Scientist: The target is a response regulator receiver domain-containing protein from Oxalobacteraceae: MPTSSPRVLVVDDDCDVADFLTEALGLHGIQACCAYGGAEALQLVREFRPDALLLDLAMLNIDGFDVASAVRATGEVPYLVALSSCNAPATRARTLAAGFNAHLAKPASIDTIVSTLRSRPLPA

The starting binder is a nanobody: QVQLVESGGGLVQAEGSLRLSCLVSGDVSSLYSLGWYRQAPGKQREFVARISLSGTLTYADSVRGRFTISKDNSKKTLYLQMGSLQPEDTAVYYCRLSAVGSYWGQGTQVTVSS

Co-folded model of the target and the binder:
């Protein structure tokens, strides 16, 4: 029986933002955990097995595009939501080309983030 | 527009106490977390303390047991009660509001004389 509550991995190297988002999602009934960088995110994708990633694009070392590429290379298809401080059309185009399913500009409201995660197609 | 204004800094003797305040004003979302950071001369900004969205308190190891973070929602004010101050606590202290994005105050100087 599928749950109404998606499993979300929040990825942001800004620990305060990552912790805030994880907690805010929980208040909206969404099970979430967080990773504070790309390397930790890739480890937690295997361990937590998220239905979706809420993924900051601008991280040091392993950025959001690197994480998306690595996740897609495994053949798994979690829903990838990009979270970016840049709303330029070129950035949106790049996220779509990289296989992200949605692009949200910071500061998006928590209601918008929740709506985006809950609107994901349910494949199985 | 969010504004954060710190106050309460100053010069204090070692082993003394200070209470910092941060007034939060402007168009603030209903959900956010609040915290304190500090930056000593020649060092990078470092975490001091935070109140999470649910009210969980977190402290840096260097200040645990000496500093207490709290807030007064009716006054929209974040506090940092600093006790047993040492010269190593000398820094500019910054208030931070974190939501999907983040805001910083201008900082208030704390100087602890030996």
């Amino acid at each position: 029986m599928p749950t109404s509550s998606p499993r979300v991995l929040v990825v942001d190297d800004d620990c305060d933002v990552a912790d805030f988002l994880t907690e805010a999602l929980g208040l909206h009934g969404i099970q979430a955990c967080c990773a504070y960088g790309g390397a930790e995110a890739l480890q937690l994708v295997r361990e937590f097995r998220p239905d979706a990633l809420l993924l900051d694009l601008a991280m040091l070392n392993i950025d959001g595009f690197d994480v998306a590429s690595a996740v897609r290379a495994t053949g798994e298809v979690p829903y990838l939501v990009a979270l970016s401080s840049c709303n330029a059309p070129a950035t949106r185009a790049r996220t779509l080309a990289a296989g992200f399913n949605a692009h949200l500009a910071k500061p998006a409201s928590i209601d918008t983030i929740v709506s985006t995660l809950r609107s994901r197609p349910l494949p199985a | 527009q969010v504004q954060l204004v710190e106050s309460g800094g100053g010069l204090v003797q070692a082993e003394g106490s200070l209470r910092l305040s941060c007034l939060v004003s402007g168009d603030v979302s209903s959900l956010y977390s609040l915290g304190w950071y500090r930056q000593a001369p020649g060092k990078q900004r470092e975490f001091v303390a935070r109140i999470s969205l649910s009210g969980t308190l977190t402290y840096a190891d260097s200040v645990r047991g000496r500093f207490t973070i709290s807030k007064d929602n009716s006054k929209k004010t974040l506090y940092l009660q600093m006790g047993s101050l040492q010269p190593e606590d000398t820094a500019v202290y910054y208030c931070r509001l974190s939501a999907v994005g983040s805001y910083w105050g201008q900082g208030t100087q704390v100087t602890v004389s030996s």

How does it sit on the target?

Colleague: All structures and outcomes here come from computation, not measurement. Numbering is sequential along each chain, with no antibody scheme.

The nanobody covers a helical face and neighboring loops. At an acidic patch, its Arg50 forms salt bridges with target Asp16 and Asp19, its Arg96 pairs with Asp14 and Asp16, and its Tyr37 and Ser98 also meet Asp16. Binder Leu31 and Ala99 rest against target Phe20. In CDR2, Ser52 and Ser54 hydrogen-bond to target Glu23, while Leu53 lies across target Phe20, Glu23, Ala24 and Leu27. In CDR3, Val100 reaches target Pro107, Ala108 and Ile113.

Scientist: Does the binder mutation Gly101→Pro weaken or strengthen predicted binding?

Colleague: It strengthens it, and is carried forward. Glycine in CDR3 only grazes target Pro107, whereas proline sits against it. Binder Val100 shifts its packing from Ala108 and Ile113 to Leu21 and Lys106, and binder Leu31 gains Ile110. Proline may help by adding nonpolar surface and stiffening the loop.

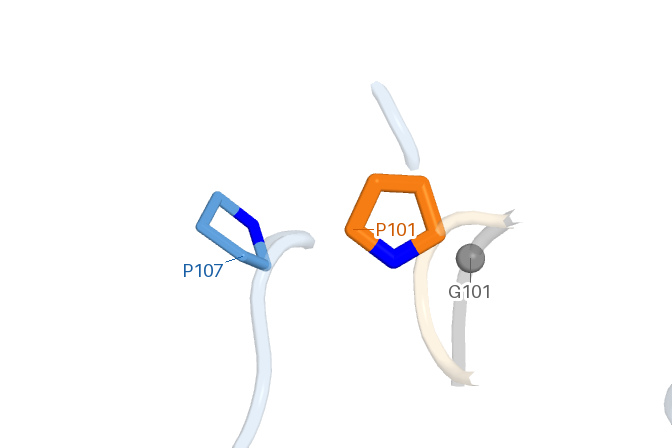
Gly101→Pro beside target Pro107, with the old side chain gray, the new one orange and the target blue. The close-ups each come from a single predicted structure, whose polar contacts are dashed; a bond that most other predictions lack is treated as absent in the text.

Scientist: Would dropping Ser98→Asn mean missing a better binder?

Colleague: No, it is predicted to bind about the same, so serine stays. Asparagine keeps this CDR3 position against target Asp16 and adds Phe20. However, binder Ala99 leaves Phe20 and binder Arg50 loses its bridge to Asp19, so the changes may cancel.

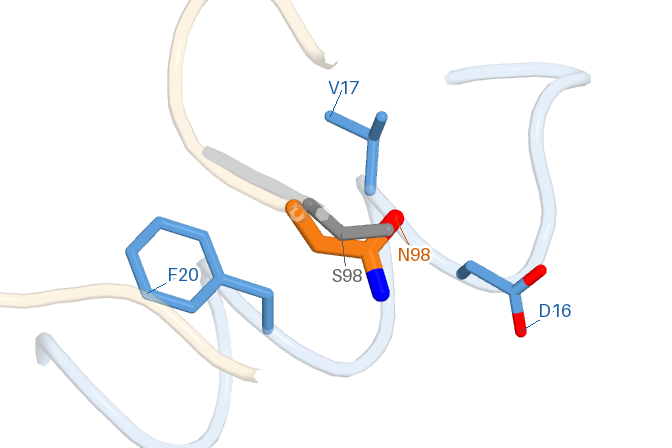
Ser98→Asn with target Asp16, Val17 and Phe20.

Scientist: Where does Ser98→Gly with Ala99→Asn stand against the best design so far?

Colleague: Far behind in the predictions. Gly98 gives up target Asp16, while Asn99 still meets Phe20. Binder Tyr37 loses its packing on Asp16, and Arg50 its bridge to Asp19. New contacts, including a hydrogen bond from binder Ser102 to Asp14, don't compensate. A looser loop or a polar amide against Phe20 could be responsible, but this round can't separate them.

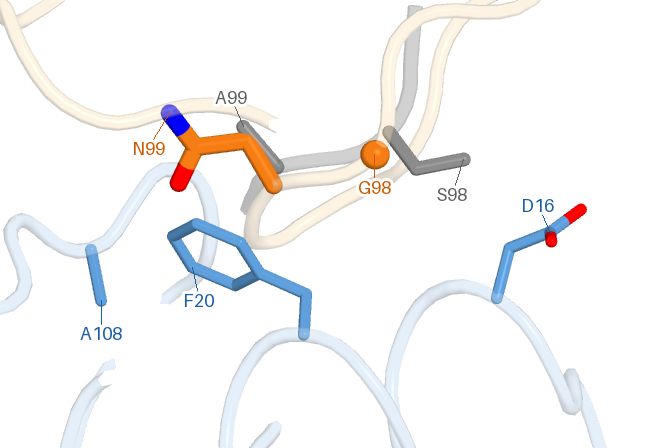
Ser98→Gly and Ala99→Asn with target Asp16, Phe20 and Ala108.

Scientist: With Leu53→Ser, would the binder hold on more firmly?

Colleague: No, far less firmly, by prediction. Serine keeps the backbone hydrogen bond to target Glu23 and adds one through its hydroxyl, but leucine's packing across Phe20, Glu23, Ala24 and Leu27 disappears. A polar group seems a poor match for this largely greasy stretch of helix.

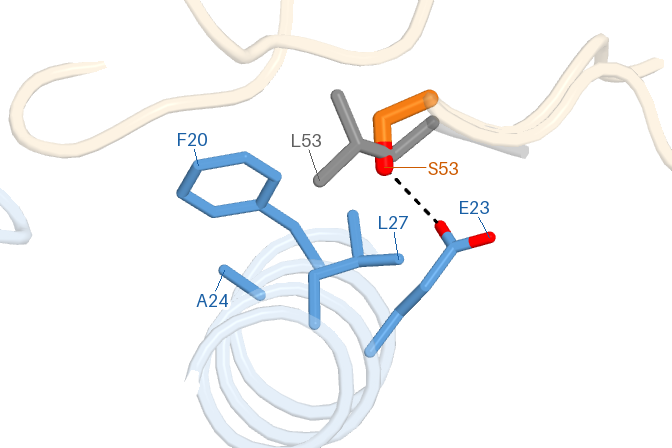
Leu53→Ser with target Phe20, Glu23, Ala24 and Leu27.

Scientist: Does Val100→Glu weaken or strengthen binding?

Colleague: It weakens predicted binding. Valine nestles against target Leu21 and Lys106, its backbone hydrogen-bonded to that of Ala108. Glutamate merely rests on Ala108 and forms no salt bridge with Lys106. Its charge is probably unwelcome in this partly hydrophobic spot.

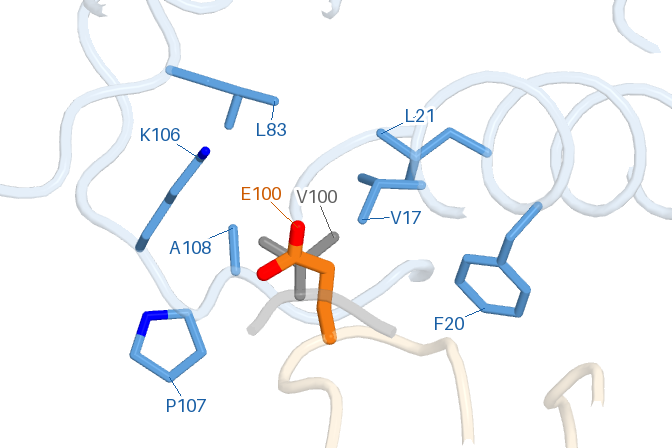
Val100→Glu with target residues including Leu21, Lys106 and Ala108.

Scientist: If I set aside Ser54→Asp with Ser98→Gly, would I miss a better binder?

Colleague: No, predicted binding declines sharply. The serines contact target Glu23 and Asp16, respectively, but the variant can't be placed reliably, so its contacts are unknown. Aspartate might repel Glu23, though Gly98 also appears in an earlier poor variant, and neither mutation is isolated.

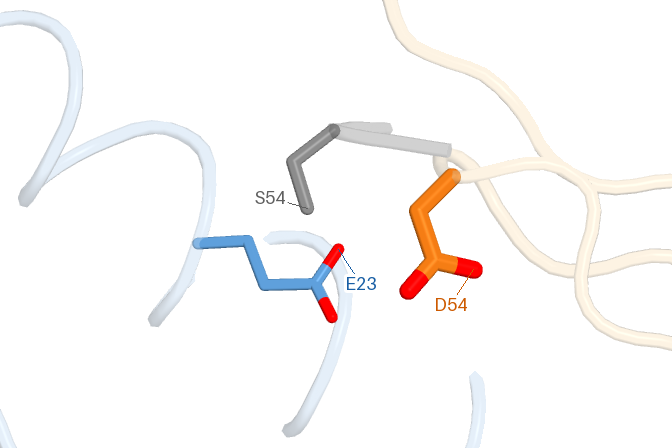
Ser54→Asp with target Glu23.

Scientist: Where does Thr56→Val stand relative to the best design so far?

Colleague: Level with it in predicted binding, so threonine stays. Neither side chain at this CDR2 position makes lasting contact with the target, which probably explains why trading a hydroxyl for a methyl matters little.

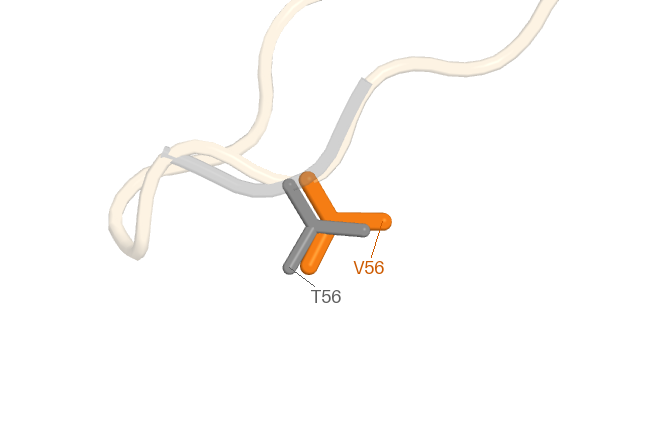
Thr56→Val, with no target residue near enough to draw.

Scientist: Would Ser33→Asn together with Arg50→Ile give a firmer hold?

Colleague: No, the expected hold is far weaker, and no dependable binding arrangement emerges. Ser33 in CDR1 only brushes target Phe20, whereas Arg50 in CDR2 pairs with Asp16 and Asp19. Isoleucine can't make those salt bridges, a plausible cause, although Asn33 may contribute.

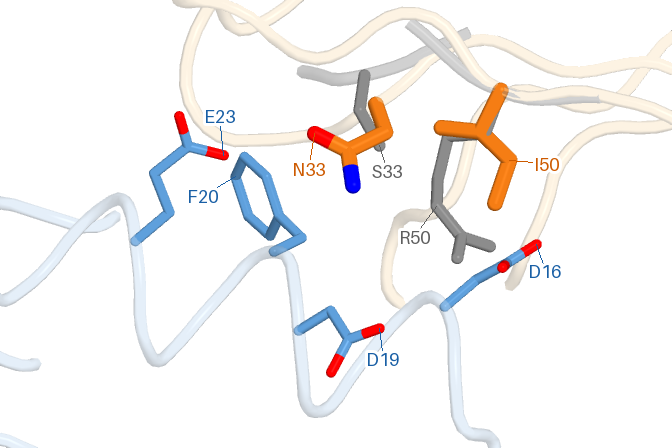
Ser33→Asn and Arg50→Ile, laid onto the earlier design's pose, with target Asp16, Asp19, Phe20 and Glu23.

Scientist: Does Leu53→Ala weaken or strengthen binding?

Colleague: Neither; predicted binding is steady, and leucine stays. Alanine keeps target Phe20 and the backbone hydrogen bond to Glu23, while binder Leu31 takes over Ala24 and Leu27. Binder Arg50 loses its Asp19 bridge. Compared with serine, this suggests that nonpolar character matters more here than bulk, perhaps because a neighbor can fill in.

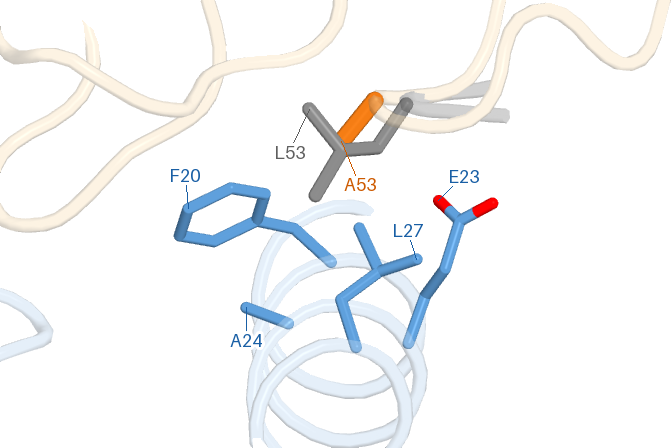
Leu53→Ala with target Phe20, Glu23, Ala24 and Leu27.

Scientist: Would leaving out Leu53→Asn with Ser98→Trp cost me a better binder?

Colleague: No, computed binding falls steeply, and the variant's position on the target is uncertain. Asparagine would put a polar group where leucine covers target Phe20 and Leu27, and tryptophan might crowd target Asp16. Either or both could do the damage.

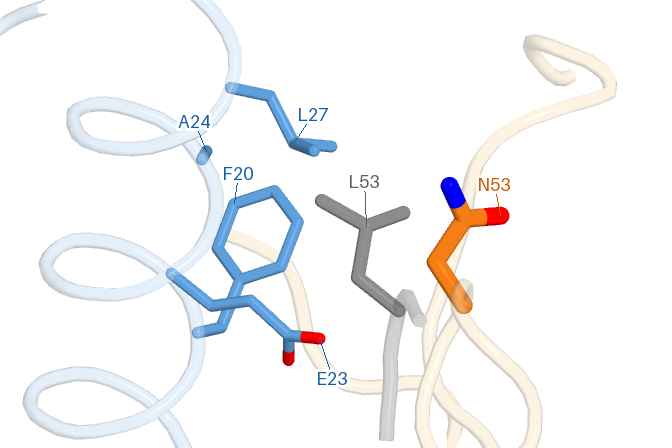
Leu53→Asn, laid onto the earlier design's pose, with target Phe20, Glu23, Ala24 and Leu27.

Scientist: How does Thr56→Val with Ser98→Ala compare with the best design so far?

Colleague: It is predicted to be level, and neither is adopted. Val56 remains away from the target, and Ala98 lies against Asp16 as serine does. The serine hydroxyl therefore looks dispensable.

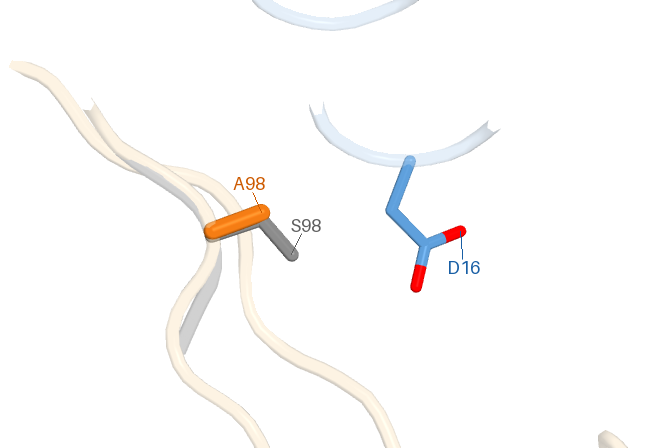
Ser98→Ala with target Asp16.

Scientist: Would the binder grip more firmly with Leu53→His?

Colleague: No, the modelled grip is far weaker. Histidine only skims target Glu23 and Leu27, losing both leucine's packing and the backbone hydrogen bond. Its rigid, polar ring apparently fits poorly where leucine or alanine serves.

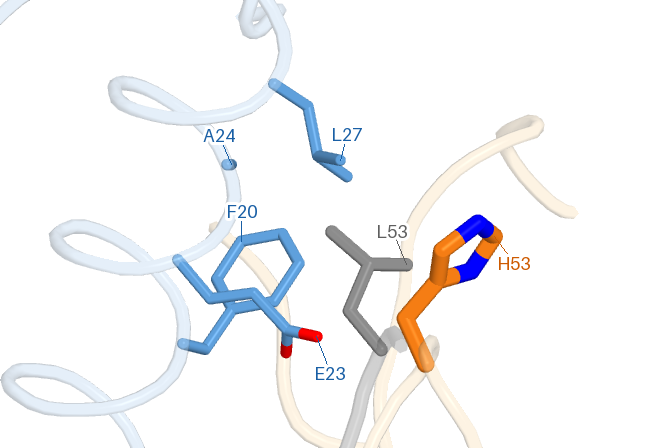
Leu53→His with target Phe20, Glu23, Ala24 and Leu27.

Scientist: Does Ser54→Leu weaken or strengthen binding?

Colleague: It strengthens predicted binding, and joins Pro101 in the best design so far. The side-chain hydrogen bond to target Glu23 goes, but the backbone one remains, and leucine lies along Glu23 and Leu27. The added packing may help, or serine may simply suit this spot less well.

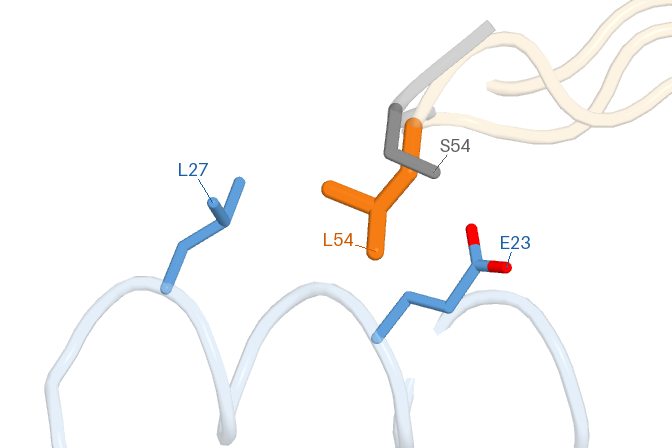
Ser54→Leu with target Glu23 and Leu27.

Scientist: Would I miss a better binder by skipping Leu54→Ser with Ser98→Asp?

Colleague: No, expected binding declines. Ser54 regains its hydrogen bond to target Glu23 but surrenders leucine's packing. Asp98 meets target Phe20 and Asp16, bringing negative charges together, while binder Tyr37 loses its packing on Asp16 and Arg50 its Asp19 bridge. The reversal already undoes a gain, so any extra cost from repulsion is uncertain.

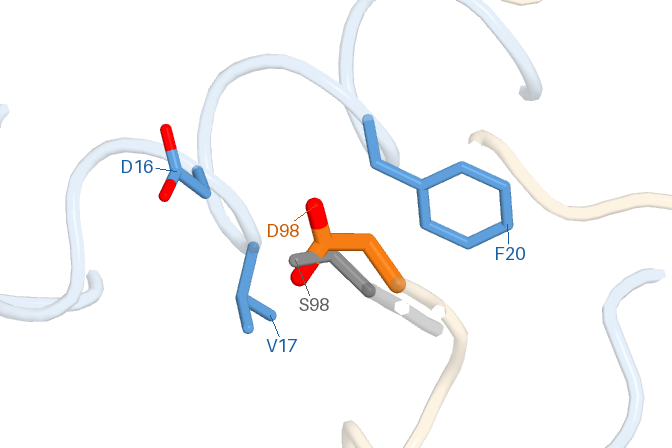
Ser98→Asp with target Asp16, Val17 and Phe20.

Scientist: Where does Ser33→Leu with Arg96→Lys stand against the best design so far?

Colleague: Ahead in the predictions, so both are carried forward. Where serine hardly reaches target Phe20, Leu33 presses against it and Asp16. Lys96 in CDR3 preserves the salt bridges to Asp14 and Asp16. Binder Arg50 adds packing on Asp19 and binder Pro101 on Lys106, while Tyr37 loses its packing on Asp16. Leucine may fill a gap while lysine conserves the charge, but the credit belongs to the pair.

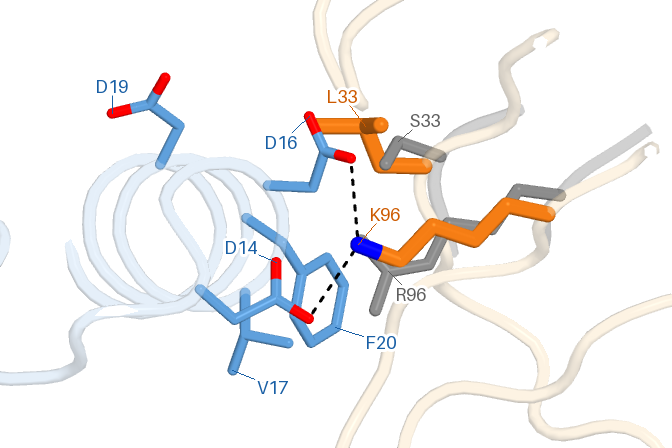
Ser33→Leu and Arg96→Lys with target Asp14, Asp16, Val17, Asp19 and Phe20.

Scientist: With Arg50→Tyr, would the binder hold the target more firmly?

Colleague: No, it is predicted to hold far less firmly. Tyrosine makes no lasting contact, so the bridges to target Asp16 and Asp19 vanish. Binder Leu33 also leaves Asp16, and binder Ser52 and Leu54 lose their hydrogen bonds to Glu23. Arginine's positive charge seems to anchor CDR2 along the helix.

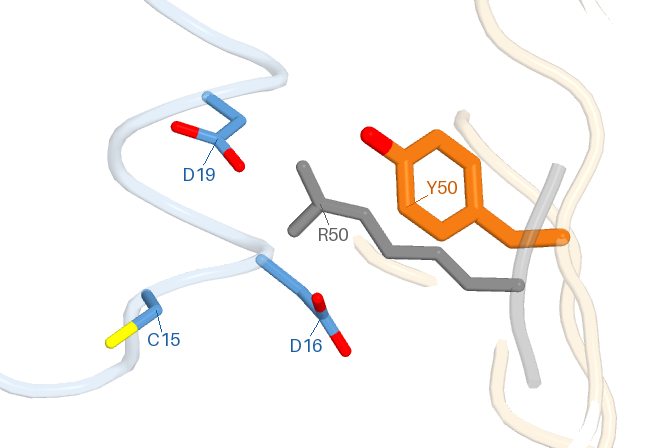
Arg50→Tyr with target Cys15, Asp16 and Asp19.

Scientist: Does Tyr32→Ala weaken or strengthen binding?

Colleague: Neither, according to the prediction, so tyrosine stays. Both residues at this CDR1 position only graze target Phe20, suggesting that the aromatic ring adds little to the interface.

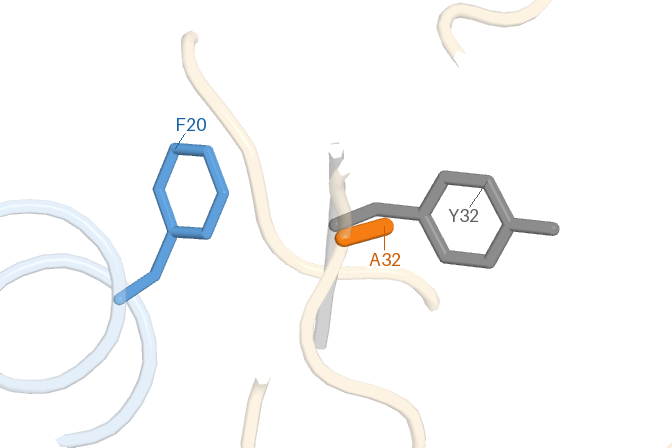
Tyr32→Ala with target Phe20.

Scientist: Would passing over Leu54→Asn mean missing a better binder?

Colleague: No, computed binding is about the same, and leucine stays. Asparagine scarcely touches target Glu23, losing the backbone hydrogen bond and the contact with Leu27. Binder Ser52 loses its bond to Glu23, and binder Leu33 leaves Asp16 as Lys96 settles against it. The contacts don't explain the tie, which cautions against treating leucine's packing as essential.

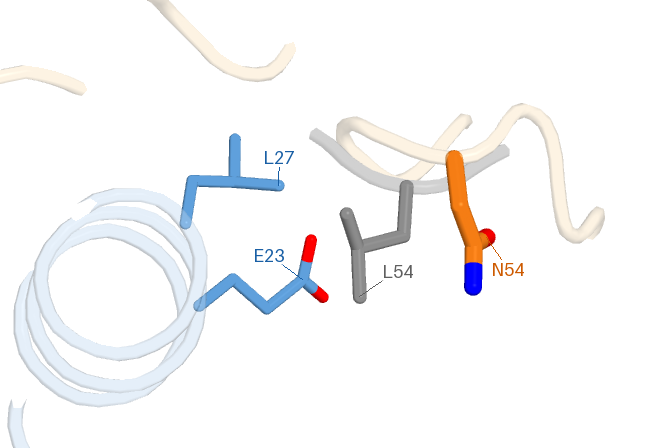
Leu54→Asn with target Glu23 and Leu27.

Scientist: Which design is best overall?

Colleague: The one carrying Gly101→Pro, Ser54→Leu, Ser33→Leu and Arg96→Lys. It is predicted to bind far better than the start, with a confidently modelled interface. Its sequence is: QVQLVESGGGLVQAEGSLRLSCLVSGDVSSLYLLGWYRQAPGKQREFVARISLLGTLTYADSVRGRFTISKDNSKKTLYLQMGSLQPEDTAVYYCKLSAVPSYWGQGTQVTVSS

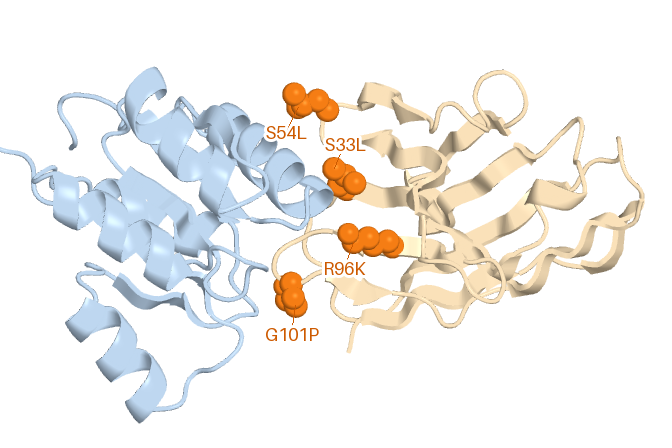
The final complex, with the target pale blue, the binder pale orange and the side chains that differ from the start as orange spheres.

Scientist: What does this target want from a binder?

Colleague: The predictions favor positive charge facing target Asp14, Asp16 and Asp19, supplied by binder Arg50 and a basic residue at 96. The Asp19 bridge can lapse without evident cost, but both variants lacking Arg50 fare far worse.

They also favor nonpolar cover over target Phe20, Ala24 and Leu27, from binder Leu31 and leucine or alanine at 53, with CDR2 hydrogen-bonding to target Glu23. Binder Leu33 is favored in combination with Lys96. At 54, leucine beats serine, though asparagine matches leucine in the later design. Against the target loop from Lys106 to Ala108, binder Val100 and Pro101 are preferred.

Binder positions 32 and 56 tolerate the mutations tried, and 98 accepts serine, alanine or asparagine. The predictions argue against polar residues at 53, glutamate at 100 and removing the charge at 50. Aspartate at 54, asparagine at 99, and glycine, tryptophan or aspartate at 98 are also suspect, though they appear only alongside other mutations.